# Shaping a nanobody against a HIT family protein

The surface this nanobody covers belongs to a HIT family protein from Alphaproteobacteria. It takes in strands near the target's N-terminus, a helical patch of phenylalanine and proline, and neighbouring loops that carry charged side chains.

Target sequence: MLIDKPIGRLTNFYLLGSIEPDRPAQSLVVPFRHMATLFELNSAEWAELGNALQVAKSFLDPFRPSGWTIGWNVGAIAGQEVFHAHLHVVARFAEEPTAGRGIHALFRTP

Starting nanobody: EVQLQASGGGLVQAGGSLRLSCAASGSGFRIFMWAWYRQSPGKERELVAKSLLGRISYADSVKGRFTISNDAAKNTVDLQMNSLKPEDTAVYYCNAVYLDTGVELATVPDVWGQGTQVTVSS

In silico complex, binder last:
Amino acid sequence: MLIDKPIGRLTNFYLLGSIEPDRPAQSLVVPFRHMATLFELNSAEWAELGNALQVAKSFLDPFRPSGWTIGWNVGAIAGQEVFHAHLHVVARFAEEPTAGRGIHALFRTP
Amino acid sequence: EVQLQASGGGLVQAGGSLRLSCAASGSGFRIFMWAWYRQSPGKERELVAKSLLGRISYADSVKGRFTISNDAAKNTVDLQMNSLKPEDTAVYYCNAVYLDTGVELATVPDVWGQGTQVTVSS
């Protein structure tokens, strides 16, 4: 069963939504052109990314998130498992067990 | 298209109880969020209780007195309201967010039921 559903297509990116019980709700912004990391995006892709982000956010807005964690995992050591660039747009909620824990949590463990 | 029907409102004395119910019509959908909102005349609609992706939360003003619960098999959500106060007088609205994959591109529709009046007399 696929957990990612197509939610939009733009010129340079397609967008996926991921909503399942007991998992973070998120959208993914994925370039059509293959490259491993965001550092390889071209000028047209960079120019469109802001719009892509807004579309990705709008998909999740009906849940009325309390906040967002938005980012890229770049490289295996940073948690990248698929070596095609993709931007995570993660809706955050006061009700989740990890509320208040974001990227800065990396600096608090060990 | 999913439609919501709320019921269970009415008039009750302070200290009493009411149970609101909301049913989603249709088939082939999965609801990921249920919420109850309320609105008093001249005020903005406020969140009362929410069930989202398996997690429940309440407005501070109703904690310990109200309980949200849902039945996935029946596609219903209830709000049990105990120890009611005159301040709880409002029109109550149920709200649901579901995943619609019946088209090429998935969407997350946000649907609302008709309001049901709850009046708490002193």

All structures and binding changes here are computed predictions, not measurements. Residues are numbered sequentially along each chain, not by an antibody scheme. Each candidate carries one binder mutation and is compared with the reference, the best design so far.

## 1. Arginine 30 to tyrosine

Where does this CDR1 candidate land relative to the reference, the starting nanobody?

Result: Far below it in predicted binding. Arg30 forms a salt bridge with Glu20 in a target loop, a pairing that uncharged tyrosine cannot make. That loss may contribute, but the candidate has no reliable modelled placement to confirm it. Arg30 stays.

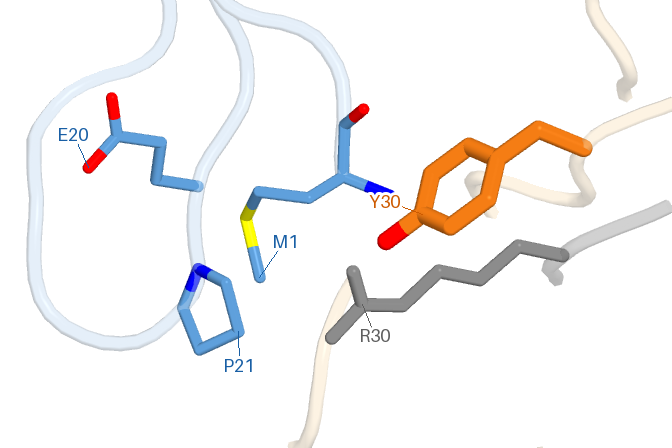
Arginine 30 to tyrosine, with the old side chain gray, the new one orange, and target Met1, Glu20 and Pro21 blue. In every panel, a dashed line is a polar contact in that particular model; the text goes by what most predictions agree on, which may be fewer bonds.

## 2. Arginine 55 to valine

Does this CDR2 mutation impair binding to the target?

Result: Yes, predicted binding is severely impaired. Arg55 lies against the target's loop residues Glu95 and Pro97, whereas the valine candidate cannot be positioned with confidence. Short, branched valine probably lacks both the reach and the charge that suit this acidic loop. Arg55 is retained.

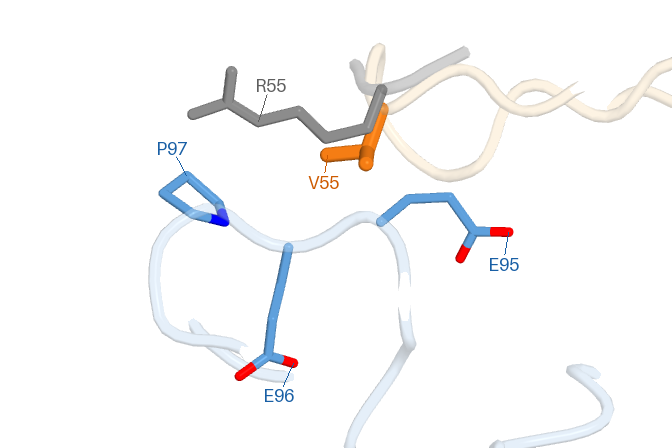
Arginine 55 to valine, beside target Glu95, Glu96 and Pro97.

## 3. Valine 103 to serine

Does this CDR3 mutation reduce binding?

Result: No, it increases predicted binding, and the candidate becomes the reference. Neither valine nor serine makes lasting contact with the target, but the binder's neighbouring Glu104 gains a salt bridge with target Arg9. The benefit seems indirect: a smaller, polar residue may let the loop settle so that the charges meet.

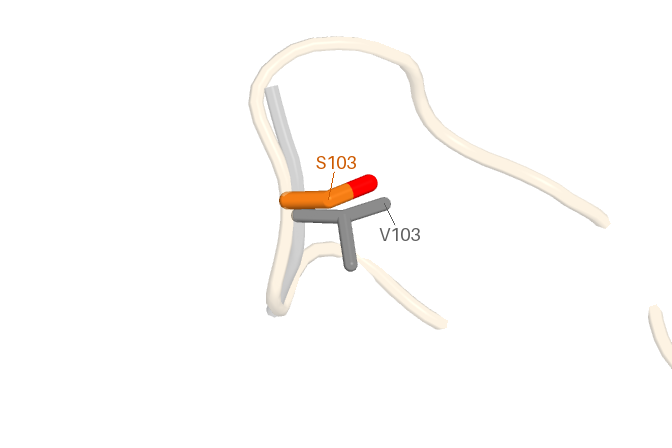
Valine 103 to serine, with no target residue near enough to show.

## 4. Glutamate 104 to leucine

Should this CDR3 mutation be avoided?

Result: Yes, predicted binding drops sharply. Leucine removes the negative charge that pairs with Arg9 on a target strand, and no dependable arrangement of the complex emerges. This suggests that the salt bridge matters. Glu104 stays.

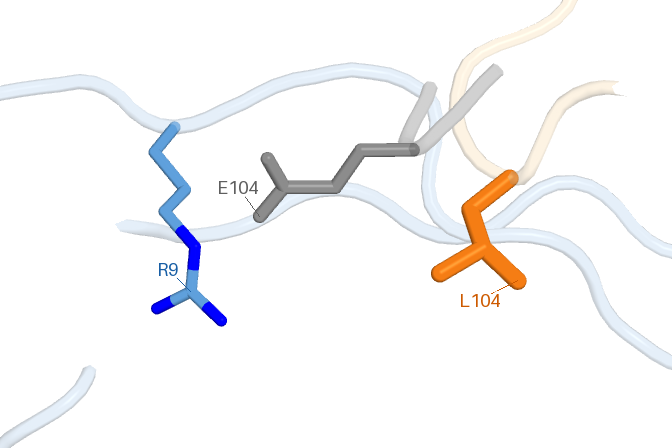
Glutamate 104 to leucine, beside target Arg9.

## 5. Serine 57 to asparagine

How does this CDR2 candidate compare with the reference?

Result: It falls below it in modelled binding. Ser57 rests against target Glu95 and hydrogen-bonds to it, while asparagine keeps the contact without the bond. Asparagine can donate hydrogen bonds too, but its longer side chain probably places the donor less well than serine's hydroxyl. Ser57 remains.

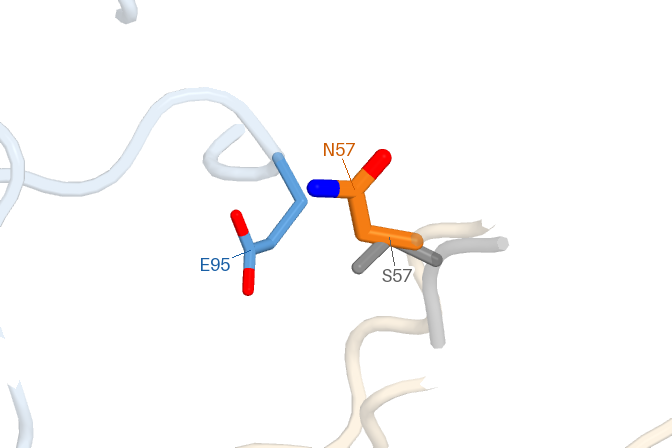
Serine 57 to asparagine, beside target Glu95.

## 6. Methionine 33 to tryptophan

Is binding impaired by this CDR1 mutation?

Result: Yes, binding is predicted to weaken. Met33 sits against Phe63 in the target's helical patch. Tryptophan also reaches target Arg64, and binder Lys50 gains packing against target Glu95, but binder Asn95 loses its hydrogen bond to Arg64. The bulky ring may disturb a polar contact worth more than the added packing. Met33 stays.

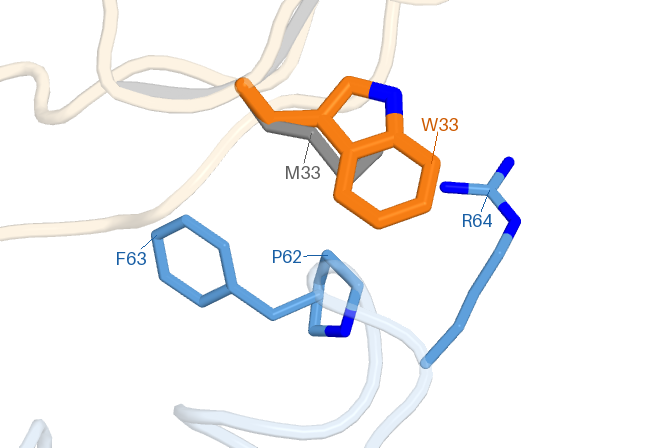
Methionine 33 to tryptophan, near target Pro62, Phe63 and Arg64.

## 7. Leucine 105 to phenylalanine

Does an aromatic ring at this CDR3 position reduce binding?

Result: No, computed binding increases, and this candidate is the new reference. Leu105 lies along target Pro6, Ile7 and Gly8; phenylalanine covers the same stretch and extends to Arg9. A flat ring plausibly suits this strand because glycine, lacking a side chain, leaves room to lie close to the backbone.

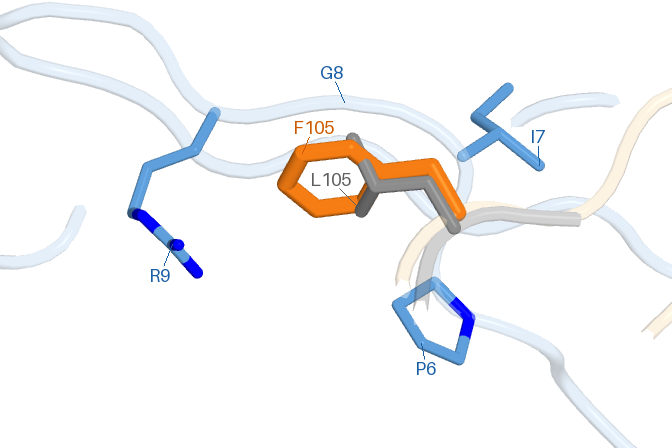
Leucine 105 to phenylalanine, along target Pro6, Ile7, Gly8 and Arg9.

## 8. Alanine 106 to leucine

Is this CDR3 mutation one to avoid?

Result: Yes, predicted binding falls steeply. Ala106 makes a backbone-to-backbone hydrogen bond with target Pro6. Leucine preserves it and adds packing against target Lys5, Ile7 and Phe59.

Elsewhere, binder Phe32 loses contact with target Pro21, and binder Thr101 with target Lys5. Binder Leu53 trades a backbone hydrogen bond with target Asp22 for contact with Ile19. The extra bulk may shift how the whole nanobody sits, outweighing the local gains. Ala106 is retained.

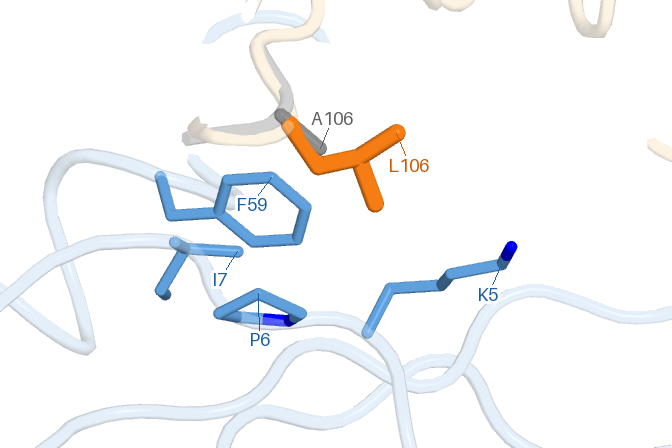
Alanine 106 to leucine, among target Lys5, Pro6, Ile7 and Phe59.

## 9. Methionine 33 to glutamate

Where does a candidate with an acid at this CDR1 position land?

Result: Far below the reference in predicted binding. Methionine's contact with target Phe63 gives way to an uncertain complex. Burying a charge against an aromatic ring is likely costly, even with target Arg64 nearby. Together with the tryptophan result, this points to a nonpolar residue of moderate size, and Met33 stays.

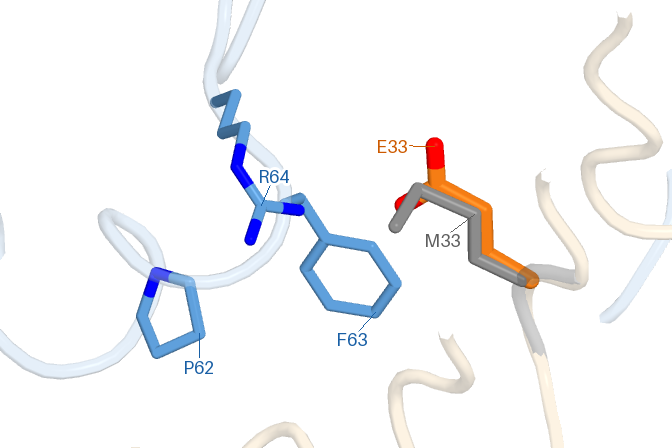
Methionine 33 to glutamate, overlaid on the earlier design's pose, near target Pro62, Phe63 and Arg64.

## 10. Phenylalanine 32 to alanine

Does removing this CDR1 ring impair binding?

Result: No, it improves predicted binding, and the candidate becomes the reference. Phe32 contacts target Ile19, Pro21 and Phe63, while alanine keeps only Phe63. However, binder Leu53 now meets target Ile19, and binder Leu99 gains target Met1 and Leu2.

Hydrogen bonds are lost between the backbones of binder Leu53 and target Asp22, and between binder Ser57 and target Glu95. Removing the ring may let the leucines settle onto nonpolar surface well enough to repay those losses.

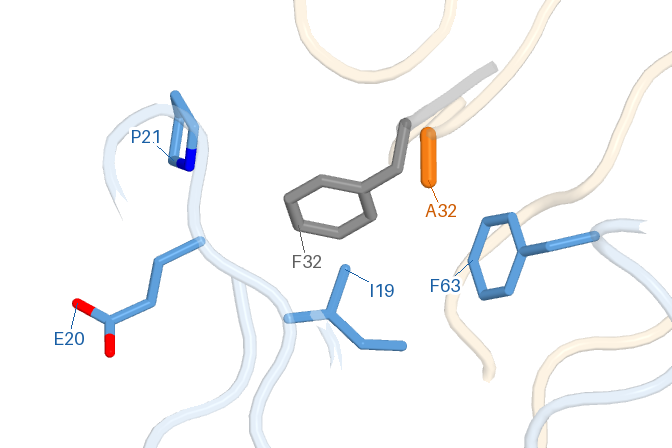
Phenylalanine 32 to alanine, near target Ile19, Glu20, Pro21 and Phe63.

## 11. Glutamate 104 to lysine

Does reversing this CDR3 charge reduce binding?

Result: Yes, it reduces modelled binding. The salt bridge with target Arg9 disappears, and lysine only grazes target Pro6. A positive side chain cannot pair with arginine and may be repelled by it, so being long and polar seems insufficient. Glu104 remains.

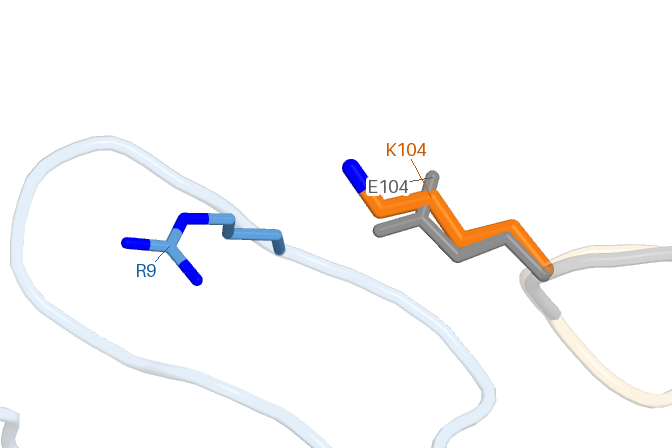
Glutamate 104 to lysine, beside target Arg9.

## 12. Glutamate 104 to tyrosine

Should tyrosine be avoided at the same position?

Result: Yes, predicted binding drops by a wide margin. Tyrosine gives up the pairing with target Arg9 and merely brushes Pro6 and Ile7. Binder Ala106 also loses its backbone hydrogen bond to target Pro6, and binder Leu99 leaves target Met1 and Leu2. Glu104, which stays, may help hold the surrounding CDR3 loop in place.

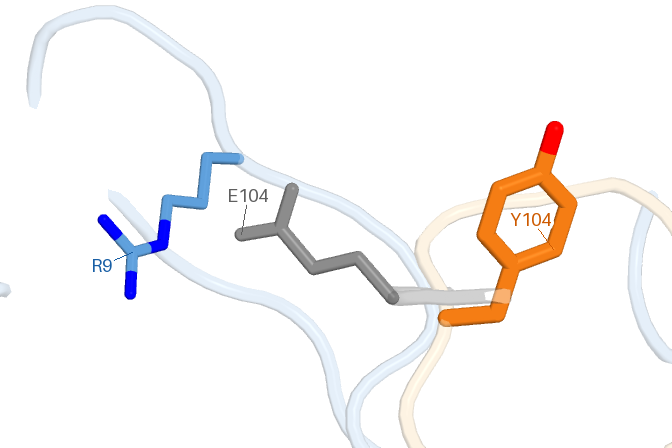
Glutamate 104 to tyrosine, beside target Arg9.

## 13. Leucine 99 to isoleucine

Where does this CDR3 candidate stand against the reference?

Result: About on par in predicted binding. Leu99 nestles against target Met1, Leu2 and Ile19; isoleucine keeps Met1 and Leu2 but loses Ile19. A nonpolar side chain of equal size apparently preserves enough of the fit. The reference keeps Leu99.

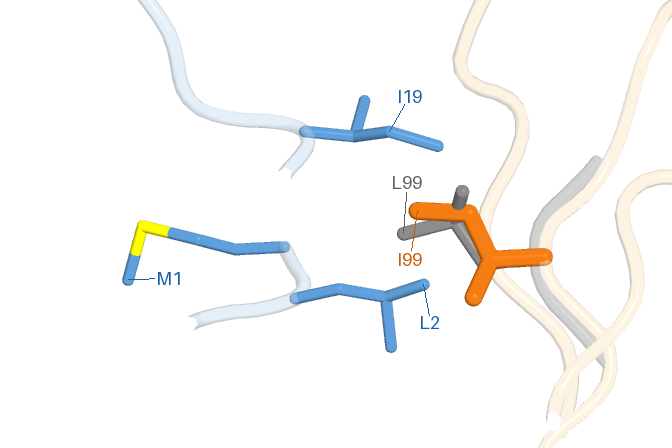
Leucine 99 to isoleucine, near target Met1, Leu2 and Ile19.

## 14. Lysine 50 to leucine

Does removing this CDR2 charge impair binding?

Result: Yes, computed binding is impaired. Leucine still touches target Glu95 but cannot reproduce lysine's salt bridge with it. Binder Leu99 also loses target Met1, Leu2 and Ile19.

Meanwhile, binder Arg30 gains a salt bridge with target Glu20 and a hydrogen bond to the backbone of Ile19, and binder Leu53 regains its backbone bond with target Asp22. These gains apparently fail to compensate, and Lys50 stays.

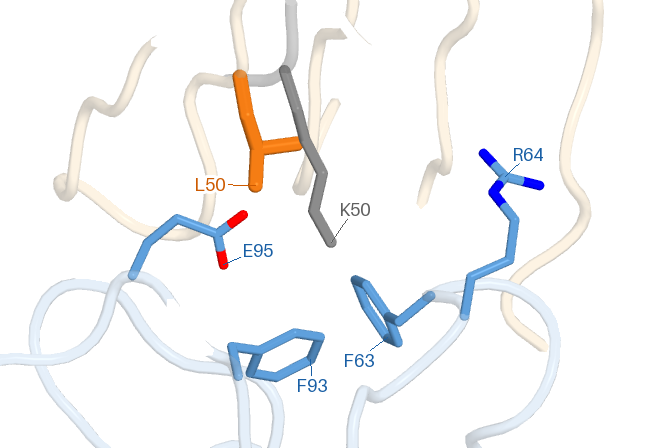
Lysine 50 to leucine, near target Phe63, Arg64, Phe93 and Glu95.

## 15. Glutamate 104 to tryptophan

Does a large ring at this CDR3 position reduce binding?

Result: Yes, it greatly reduces predicted binding. Tryptophan lies against target Pro6 and Arg9, without the salt bridge. Binder Lys50 gains a hydrogen bond to the backbone of target Phe63, but binder Leu99 loses target Met1 and Leu2, and binder Phe105 loses target Pro6. Touching the arginine seems a poor substitute for matching its charge. Glu104 is retained.

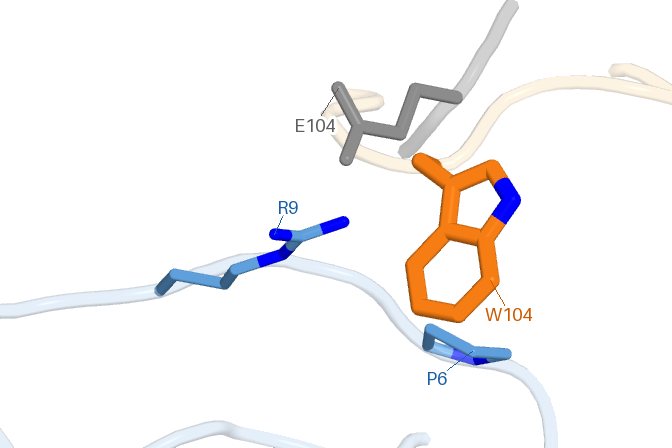
Glutamate 104 to tryptophan, beside target Pro6 and Arg9.

## 16. Arginine 30 to tryptophan

Should this CDR1 mutation be avoided?

Result: Yes, binding is expected to drop. In this reference, Arg30 only skims target Met1. Tryptophan rests on target Pro21, and binder Leu53 recovers its backbone bond with target Asp22, so the contacts do not explain the decline. Arg30 stays, and its value may go beyond the earlier salt bridge.

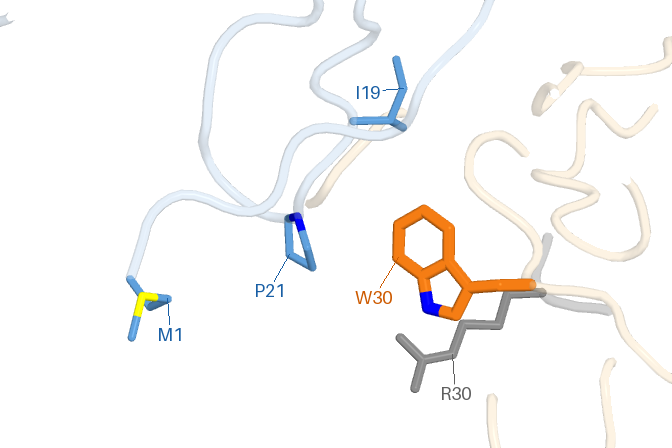
Arginine 30 to tryptophan, near target Met1, Ile19 and Pro21.

## 17. Leucine 99 to methionine

Where does an unbranched side chain at this CDR3 position leave the candidate?

Result: Below the reference in modelled binding. Methionine keeps target Ile19 but exchanges Met1 and Leu2 for Lys5 and Phe59. Since isoleucine keeps Met1 and Leu2 and fares about as well as leucine, the target's N-terminus looks like the more valuable contact. Leu99 remains.

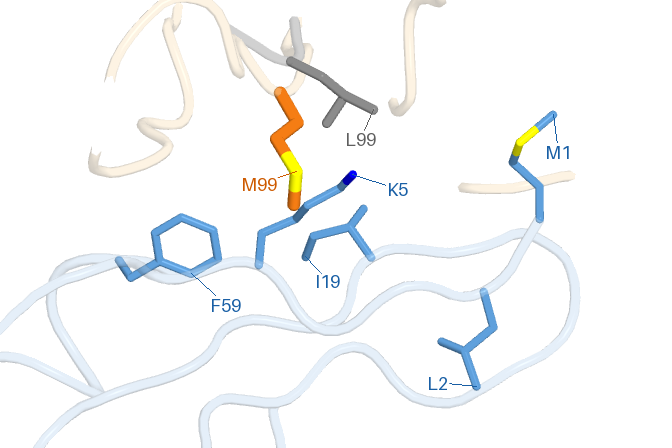
Leucine 99 to methionine, among target Met1, Leu2, Lys5, Ile19 and Phe59.

## 18. Leucine 99 to tryptophan

Does a larger side chain at the same position impair binding?

Result: Yes, predicted binding is heavily impaired. Like methionine, tryptophan contacts target Lys5, Ile19 and Phe59 and abandons Met1 and Leu2. Binder Arg30 gains a salt bridge with target Glu20 and a hydrogen bond to the backbone of Ile19, without rescuing the candidate. The ring's rigid bulk may explain why it fares worse than methionine. Leu99 stays.

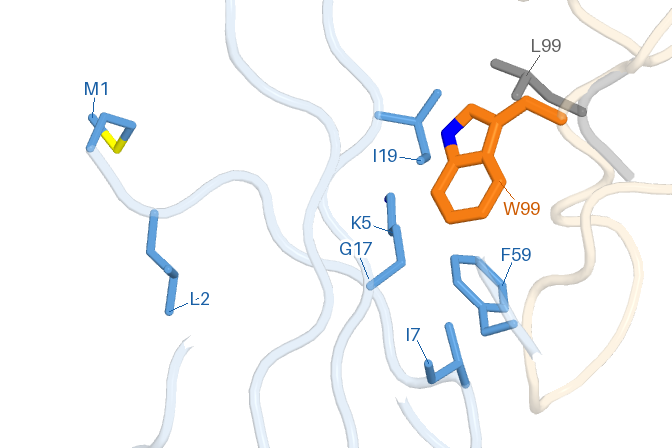
Leucine 99 to tryptophan, among target residues including Met1, Leu2, Lys5, Ile19 and Phe59.

## Which design comes out best?

Candidate 10 does, carrying valine 103 to serine, leucine 105 to phenylalanine and phenylalanine 32 to alanine. Its predicted binding is far better than the starting nanobody's, and its interface is modelled with confidence.

Final nanobody: EVQLQASGGGLVQAGGSLRLSCAASGSGFRIAMWAWYRQSPGKERELVAKSLLGRISYADSVKGRFTISNDAAKNTVDLQMNSLKPEDTAVYYCNAVYLDTGSEFATVPDVWGQGTQVTVSS

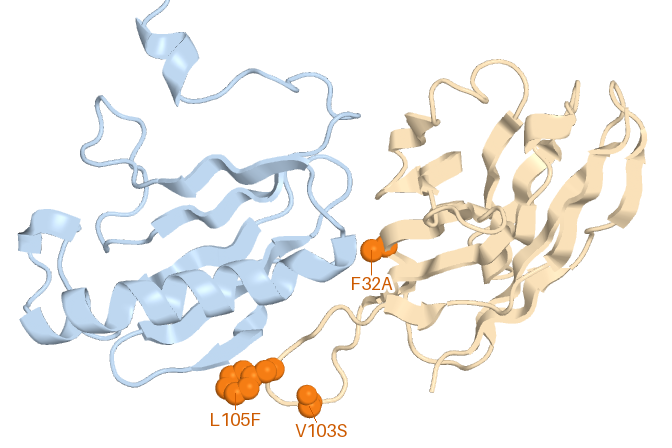
The final complex, with the target pale blue, the binder pale orange and the side chains that differ from the start as orange spheres.

## What does this target want from a binder?

The predictions favor a nonpolar core around target Phe63, supplied by binder Ala32, Met33, Leu52, Val97 and Val108. Alanine is preferred to phenylalanine at position 32, and methionine to a bulky ring or an acid at 33.

Near the target's N-terminus, they favor a binder with leucine or isoleucine at 99, phenylalanine at 105 and a small residue at 106, whose backbone bonds to target Pro6. Serine at 103 appears to help indirectly.

Around this core, they favor complementary charges: binder Glu104 with target Arg9, and binder Lys50 with target Glu95. The binder's Arg30, Arg55 and Ser57 also outperform their tested replacements. Binder Asn95 and Asp110 engage target Arg64, although no candidate tests them directly.

The predictions argue against trading these charged residues for hydrophobic ones, and against adding bulk at binder positions 33, 99 and 106, where new contacts come with the loss of existing ones.